# Side-chain changes in a minibinder against a lactoylglutathione lyase family enzyme

The target is a catechol 2,3-dioxygenase-like enzyme of the lactoylglutathione lyase family, from Betaproteobacteria. Its site consists mainly of a helix, the loop and short strand that follow it, and a second loop nearer the C-terminus.

Target sequence: MACQAFRSRSETKLTLQTPLQLQFSHIGLYVTDLARMAGFYKRALRFTQTDAGDLGPVQLVFLSRDPSEHHQLVLATGRPADMAFNVVNQLSFRVPDVATLRAFHDRLLAEGASEMLPVTHGNAVSVYCRDPEGNRLELFMDTPWYCEQPLREPIDLAQSDEAILAQAEAIAKRFPKFMSRAQWQAEVTRRMQEDQHG

Starting binder sequence: MNPRAERFLKAAKRLIERYEKFLEERADDEESKEFLERFKRNAESYLEFFREEAKNGDGPSAEQLYKAMRYDLRSLVRLFRRRR

Here is the predicted structure of the unmutated complex.
């Protein structure tokens, strides 16, 4: 039986290996009022209920906006009615542009969200609010910019799309490490590849 | 304290007070009382931001905050009226 000779150590350079695959899939929330909370996410954020049922004493509703994911959000009964503290600080949802962000802001307000707050982070324009049980939500869109975080400044979404983006740019330019989003992505790509390969 | 930010804070308080009075006079069932409480929570959230702007902000930020608040509170009052 013939053995194949291996190359010397100097010729055996580290080759990049395919990184271990991991993708965020979904989150579960305990709720006090399942019907109210499921209704909110269906109407305000246009989730589709994909399934519902009982698992012993727990009632579940499964919600998604992506047909490749049976659920992106699962609601489960069992949250105490007097629970004021949220262990998860916020749930965040990305939208593609200002027009979509504005549309969801209005839907959220109409459907019972509270503590609405539109802001810019320079690298994003966001709407924060609370769902009917007080969980903090953020809807946001990316801007073409990056600046050092954290940064948060109020912004009026009733302005034109151009004015909103110009304001986000102007604020981002006053903060450290201002650059285009593309430049930031190029710089961070090298770091993320290194961390994922090892 | 920034004088322009102070003017917007005063304007915000007056607008909140006017709408709050309108809603209080008409909140006569559990659903409308819950709506009034939601209005108050939104208004107080904005006022907290105004207090932060009064300490550290500038006039343009206060104006942006006032306009955002006004839009939301007007929208809530309009939603309340639709339910009549």
């Amino acid at each position: 039986m013939a053995c194949q000779a291996f190359r010397s150590r100097s010729e055996t350079k580290l080759t990049l290996q395919t990184p271990l695959q991991l993708q965020f899939s979904h989150i579960g929330l305990y709720v006090t009022d399942l019907a109210r909370m499921a209704g909110f996410y269906k109407r305000a954020l246009r989730f589709t209920q994909t399934d519902a049922g009982d698992l012993g004493p727990v009632q579940l509703v499964f919600l998604s906006r992506d047909p490749s994911e049976h659920h992106q959000l699962v609601l489960a009964t069992g949250r105490p009615a007097d629970m004021a503290f949220n262990v998860v600080n916020q749930l965040s949802f990305r939208v593609p542009d200002v027009a979509t962000l504005r549309a969801f802001h209005d839907r959220l307000l109409a459907e019972g969200a509270s503590e609405m707050l539109p802001v810019t982070h320079g690298n994003a324009v966001s709407v924060y609010c609370r769902d009917p049980e007080g969980n903090r939500l953020e809807l946001f869109m990316d801007t073409p910019w990056y600046c050092e975080q954290p940064l948060r400044e109020p912004i009026d979404l009733a302005q034109s799309d151009e004015a909103i983006l110009a304001q986000a740019e102007a604020i981002a330019k006053r903060f450290p490490k201002f650059m285009s989003r593309a430049q930031w992505q190029a710089e961070v790509t090298r770091r993320m590849q290194e961390d994922q390969h090892g | 304290m920034n004088p322009r930010a102070e003017r917007f804070l005063k304007a915000a308080k007056r607008l909140i007070e006017r709408y709050e009075k309108f809603l209080e006079e008409r909140a006569d069932d559990e659903e409308s009382k819950e709506f009034l409480e939601r209005f108050k929570r939104n208004a107080e959230s904005y006022l907290e931001f105004f207090r932060e702007e009064a300490k550290n902000g500038d006039g343009p930020s206060a104006e942006q905050l006032y306009k955002a608040m006004r839009y939301d509170l007007r929208s809530l009052v309009r939603l309340f009226r639709r339910r009549r």

The 84-residue binder meets the site with helices 2 and 3. Residues numbered above 100 are the target's, and the rest are the binder's unless stated. All structures and binding effects here are predicted by computation, not measured. Each mutant is made from and compared with the reference, the best design so far.

## The central strand and its neighbouring loops

The first mutant carries Y46->H, F49->E and E53->F on helix 2. Originally, Y46 hydrogen-bonds to the target's M116 backbone, F49 rests on L117, and E53 lies near the like-charged E153. Predicted affinity is lower. The binder adopts a different pose, with H46 against E115, E49 near that same acid, and F53 without a steady partner. Losing the backbone bond may contribute.

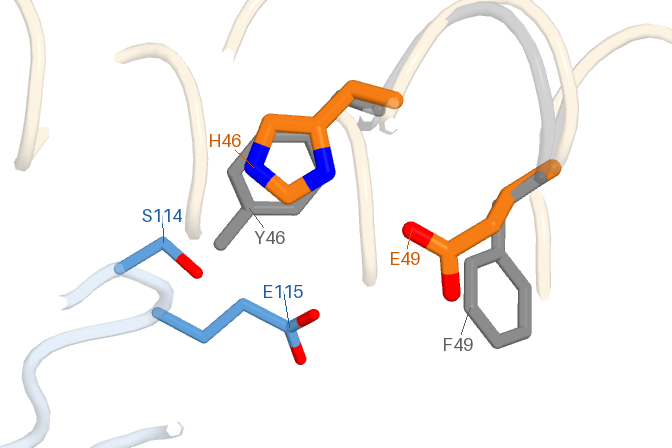
Y46->H and F49->E near target S114 and E115, with the old binder overlaid on the new pose (old side chains gray, new orange, target blue). In every panel, a dashed line is a polar contact in that particular model; the text goes by what most predictions agree on, which may be fewer bonds.

On helix 3, Q64->L, K67->N and A68->F are combined. Q64 touches P154 and Q167 and hydrogen-bonds to Q159 and the D156 backbone, while K67 meets D156 and A68 meets P118. The modelled interaction gets much weaker, and no reliable pose emerges. Phenylalanine may crowd the strand, and leucine cannot replace glutamine's hydrogen bonds.

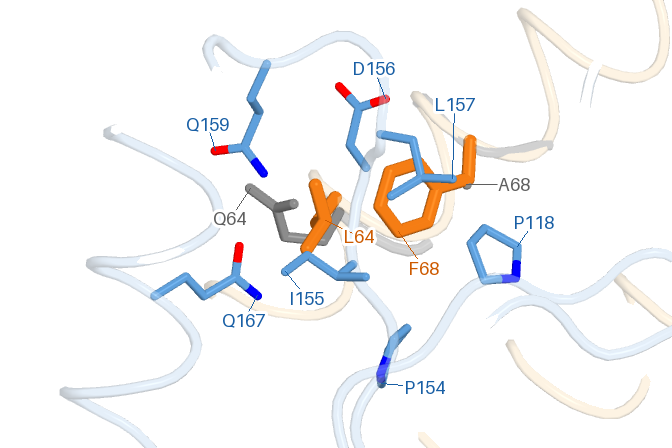
Q64->L and A68->F, overlaid on the reference pose near target P118, P154 and D156.

The changes N42->K, F49->Y and L76->R alter an asparagine bonded to the E115 and M116 backbone, and nonpolar contacts with L117 and L109, respectively. Predicted affinity is far lower. The binder cannot be placed with confidence, so a penalty for putting charge against L109 is only one possible cause.

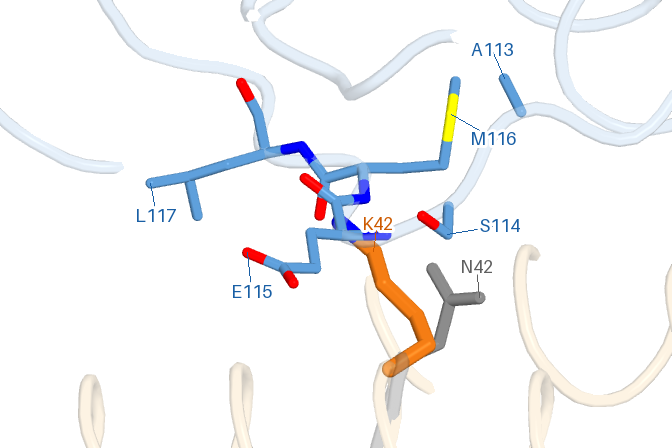
N42->K, overlaid on the reference pose beside target S114, E115 and M116.

Y46->F, Q64->M and L76->K remove the hydroxyl that bonds to M116, the amide that bonds to D156 and Q159, and the leucine against L109. The result is a much weaker modelled interaction with no dependable pose. Lost hydrogen bonds and a charge beside L109 could both matter.

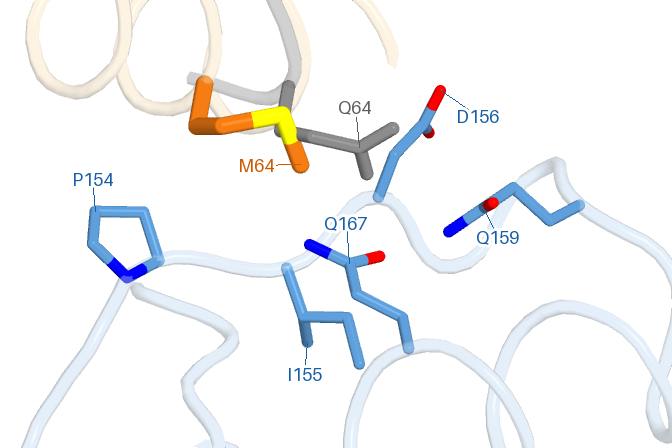
Q64->M beside target P154, D156, Q159 and Q167.

Next come F49->E, Q64->N and D72->V. F49 covers L117, Q64 reaches across the P154 loop, and D72 hydrogen-bonds to H105 while lying against L109. Predicted affinity is much higher, and this mutant becomes the reference. V72 nestles among L109, M116 and P118, N64 bonds to E153 and touches P154, and E49 has no steady contact. Nearby, Y71 trades D106 for R102 and L157. Replacing a carboxylate with valine in nonpolar surroundings plausibly helps, although no change is tested alone.

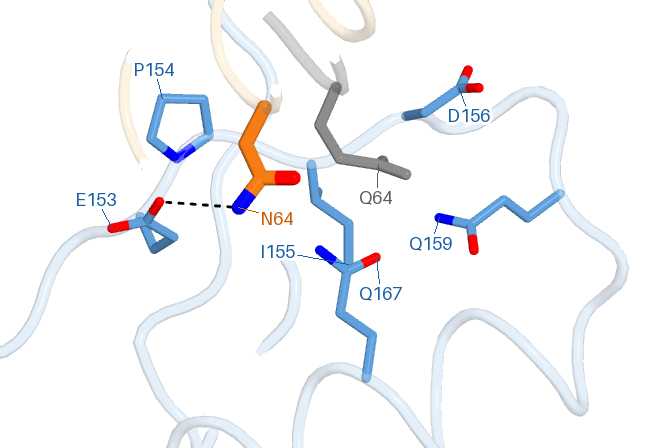
Q64->N beside target E153, P154 and D156.

## The target helix and the loop leaving it

R41->N and R70->K replace arginines that only graze the target, the first at G112 and S114 and the second at D156, while V72->F enlarges the valine on the nonpolar patch. The modelled interaction weakens sharply. F72 keeps L109 and M116 but loses P118, and neither N41 nor K70 holds a contact. The N42 bond to M116 and a salt bridge from R78 to D106 also disappear, suggesting that the ring disturbs the surrounding fit.

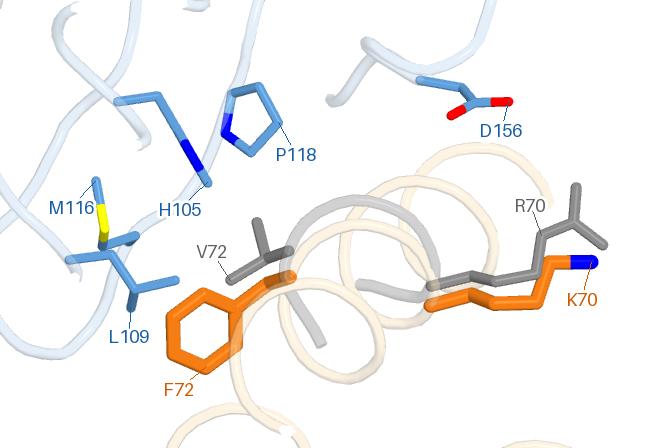
V72->F and R70->K with target L109, M116, P118 and D156.

Another mutant combines R38->H, A68->P and L79->K. R38 hydrogen-bonds to the backbone of L109 and A110, L79 lies against both residues, and A68 brushes P118 and the P154 loop. Predicted affinity is much lower, and the pose is unresolved. Proline may distort helix 3, and lysine probably suits the nonpolar surface poorly.

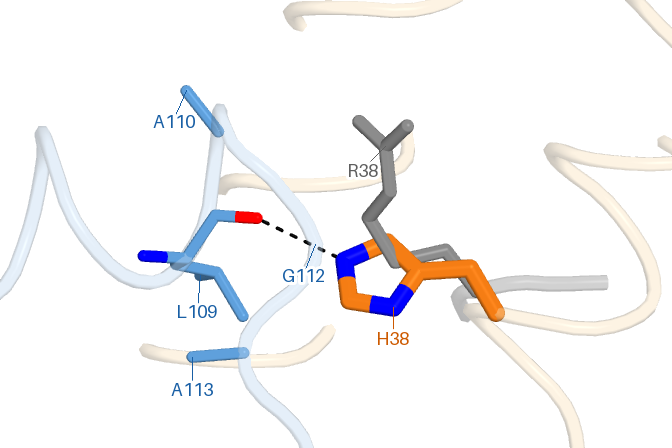
R38->H near target L109, A110 and G112.

With R38->L, L65->K and A68->K, the same arginine and alanine are replaced along with the leucine on P154. The modelled interaction is far weaker, with no trustworthy placement. A likely burden is the pair of lysines facing the target's prolines, where their charges would be hard to solvate.

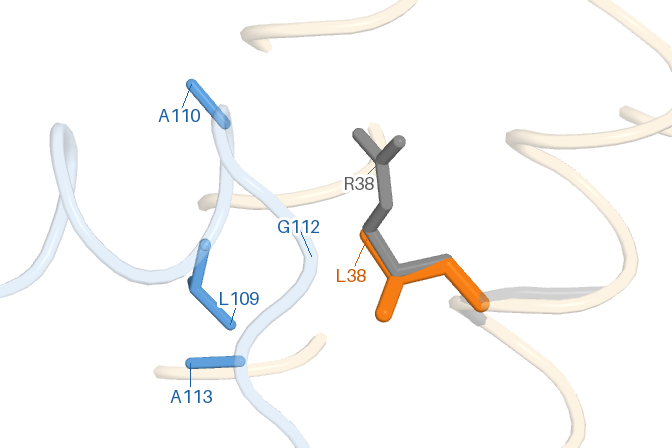
R38->L, overlaid on the reference pose near target L109, A110 and G112.

R38->V, N42->T and L79->I introduce β-branched residues. They replace the arginine bonded to the target helix, the asparagine bonded to the E115 and M116 backbone, and the leucine on L109 and A110. The modelled interaction gets stronger, and all three changes pass into the new reference. V38 lies on G112 and S114, T42 touches E115 and keeps the bond to its backbone, and I79 adds D106. Y46 also gains packing against M116. Closer packing may outweigh the lost hydrogen bonds.

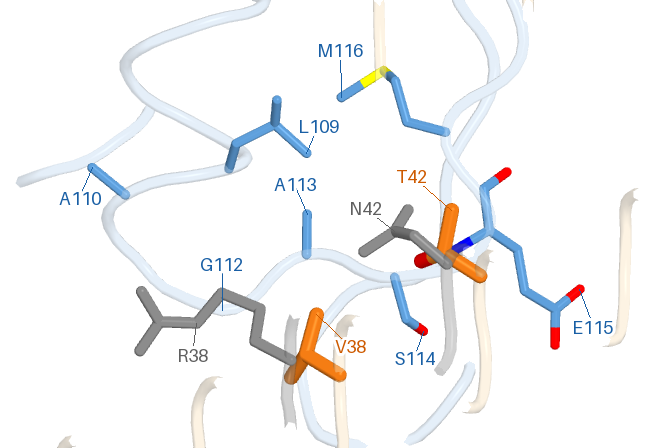
N42->T and R38->V along target G112, S114, E115 and M116.

## The acidic rim and the nonpolar centre

L65->F, K67->D and R78->L affect the contact with P154, the contact with D156 and the salt bridge to D106, respectively. Predicted affinity is lower. F65 reaches L117 as well as P154, but D67 sets one acid against another, L78 has no steady partner, and I79 loses D106. Poorer charge pairing probably outweighs the added packing.

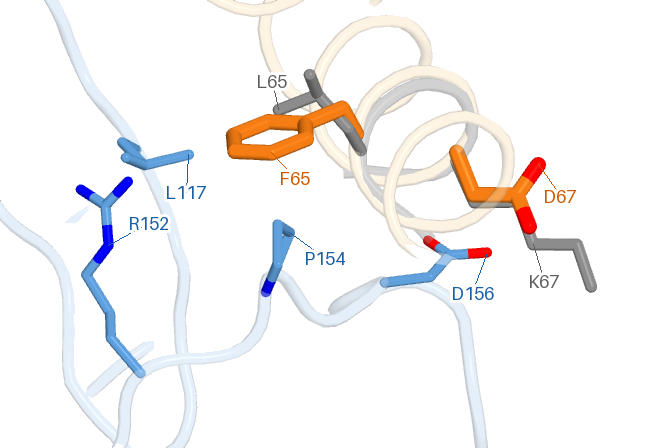
L65->F and K67->D with target L117, P154 and D156.

The following mutant carries E34->K, V72->M and S75->L. In the reference, E34 skims the target's R36, V72 sits on M116 and P118, and S75 lightly touches H105, D106 and L109. The modelled interaction becomes much weaker. K34 has no stable contact, M72 exchanges P118 for L109, and L75 presses on D106 and L109. The R78 salt bridge and the N64 bond to E153 are lost, perhaps because added bulk shifts helix 3.

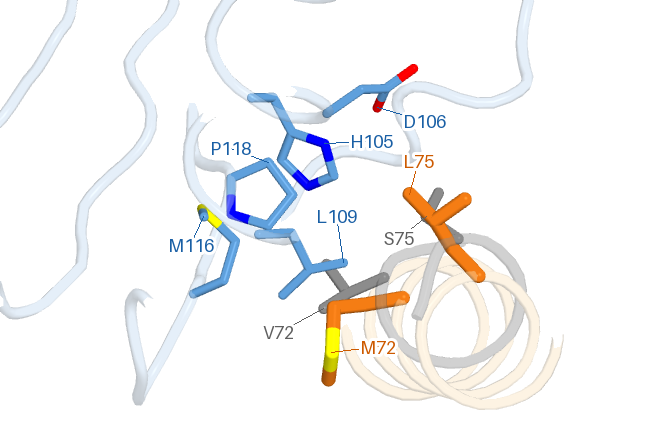
V72->M and S75->L with target D106, L109, M116 and P118.

K21->R and F22->Y fall on helix 1, where neither position holds a target contact, and R41->K replaces an arginine now resting on S114. Predicted affinity is essentially unchanged. K41 still meets S114 and the other two remain uninvolved, as might be expected of conservative changes at or beyond the interface edge.

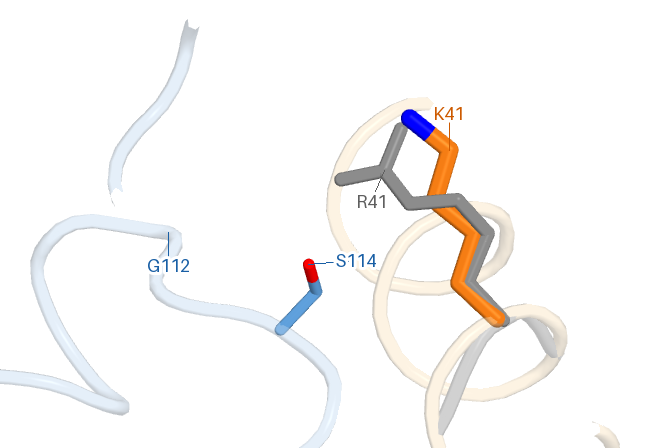
R41->K beside target G112 and S114.

R41->H, T42->F and Y71->Q alter the S114 contact, the backbone bond to E115, and a ring lying against H105, L157 and A158. A far weaker modelled interaction follows, without a credible pose. Phenylalanine cannot supply threonine's hydrogen bond and glutamine lacks tyrosine's broad face, so either could be responsible.

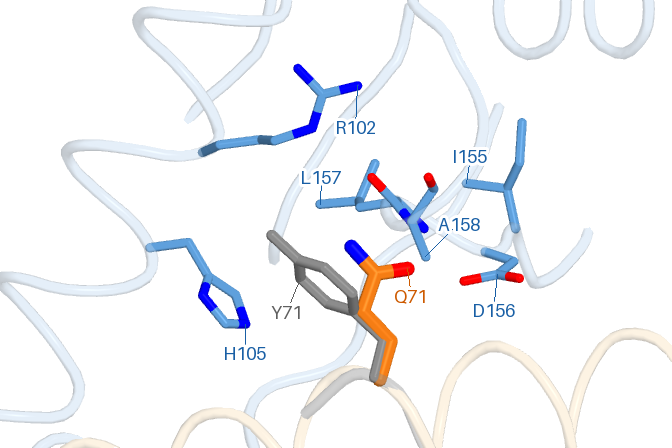
Y71->Q, overlaid on the reference pose near target H105, L157 and A158.

The changes S61->R, V72->W and I79->G span helix 3. S61 hydrogen-bonds to E153, V72 covers M116 and P118, and I79 meets D106, L109 and A110. This mutant has lower predicted affinity. R61 forms a salt bridge with E153 and bonds to the R152 backbone, but also approaches that arginine's positive charge. W72 swaps P118 for L109, and G79 loses hold of the target. The new polar contacts apparently fail to offset the lost packing.

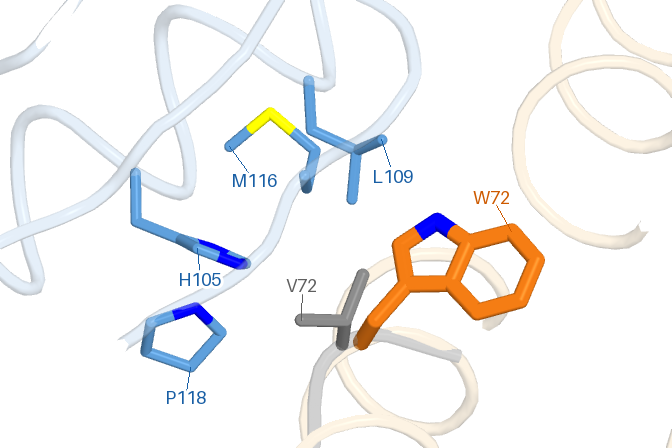
V72->W among target H105, L109, M116 and P118.

V38->T, I79->P and R83->W replace the valine on G112 and S114, the isoleucine on the target helix, and an arginine that just reaches A110 and E111. The modelled interaction gets weaker. T38 retains only S114, and neither P79 nor W83 engages steadily. As with glycine, proline at 79 gives up packing and may unsettle the helix end.

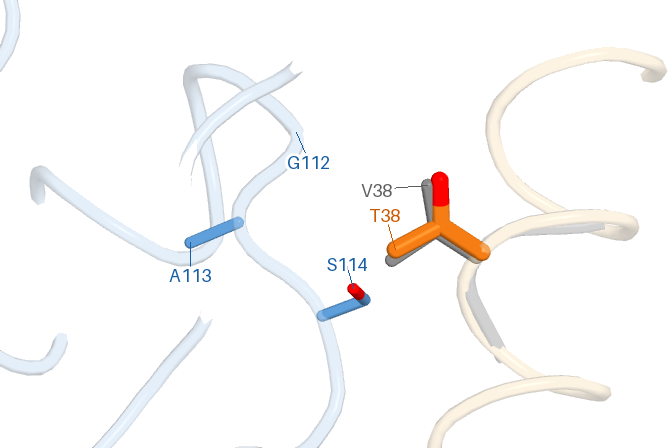
V38->T beside target G112, A113 and S114.

## The surface around the target's prolines

N64->L, A68->I and R83->S change the asparagine bonded to E153, the alanine on P118, and the marginal arginine near A110 and E111. Predicted affinity is much lower. I68 contacts P118, P154, I155 and D156, but L64 scarcely reaches the target and S83 has no steady partner. Although E34 gains a salt bridge to the target's R36, S61 loses E153, K67 loses D156 and Y71 loses L157. The larger residue at 68 may prop the helix away from this loop.

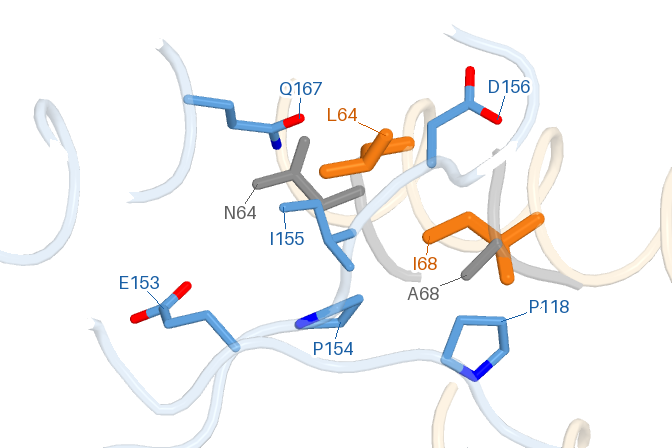
A68->I and N64->L with target P118, E153, P154 and D156.

R41->S, N64->F and V72->I modify the S114 contact, the bond to E153, and the packing on M116 and P118. The modelled interaction is much weaker. S41 bonds to E115, F64 touches P154 without bonding to E153, and I72 keeps valine's partners and adds H105. Elsewhere, V38 loses G112, and both R78 and I79 lose D106. Extra bulk at 64 or 72 may shift the binder, but the effects cannot be separated.

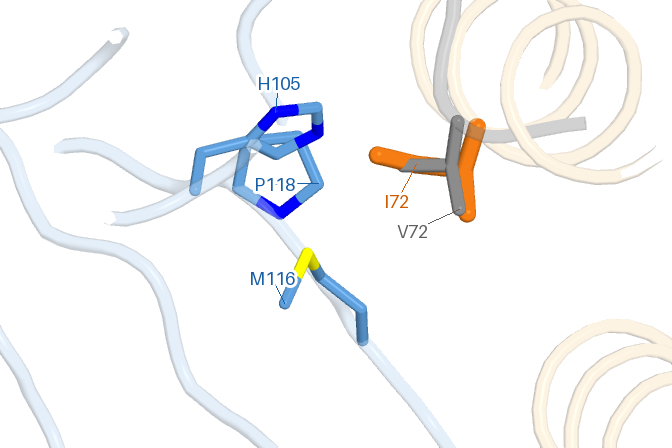
V72->I with target H105, M116 and P118.

## The interface as a whole

The best design is the reference carrying R38->V, N42->T, F49->E, Q64->N, D72->V and L79->I. Its predicted affinity is far higher than that of the starting binder. Its interface is modelled with confidence and includes a salt bridge from E49 to the target's R152.

Final binder sequence: MNPRAERFLKAAKRLIERYEKFLEERADDEESKEFLEVFKRTAESYLEEFREEAKNGDGPSAENLYKAMRYVLRSLVRIFRRRR

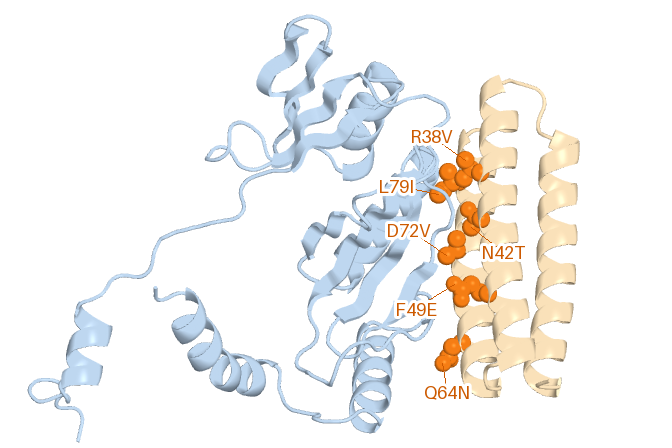
The final complex, with the target pale blue, the binder pale orange, and side chains that differ from the start as orange spheres.

Because the changes come in groups, preferences at single positions are inferences. The predictions favor compact nonpolar side chains on binder helix 3: A68 and V72 over the target's P118 and M116, L65 on P154, and L76 and I79 around L109. Beside them, the aromatic Y71 lies against H105 and L157. Along the target's G112 to M116 loop, the favored arrangement is valine at 38, with T42 and Y46 hydrogen-bonding to the backbone. The target's acids are met by short polar residues, S61 and N64 at E153, and by basic ones, K67 at D156 and R78 at D106.

The predictions disfavor mutants with anything larger than alanine at 68 or valine at 72, nonpolar residues at 64, long or bulky residues at 42, positive charge at 65, 76 or 79, an acid at 67, or proline or glycine on the contact face of helix 3.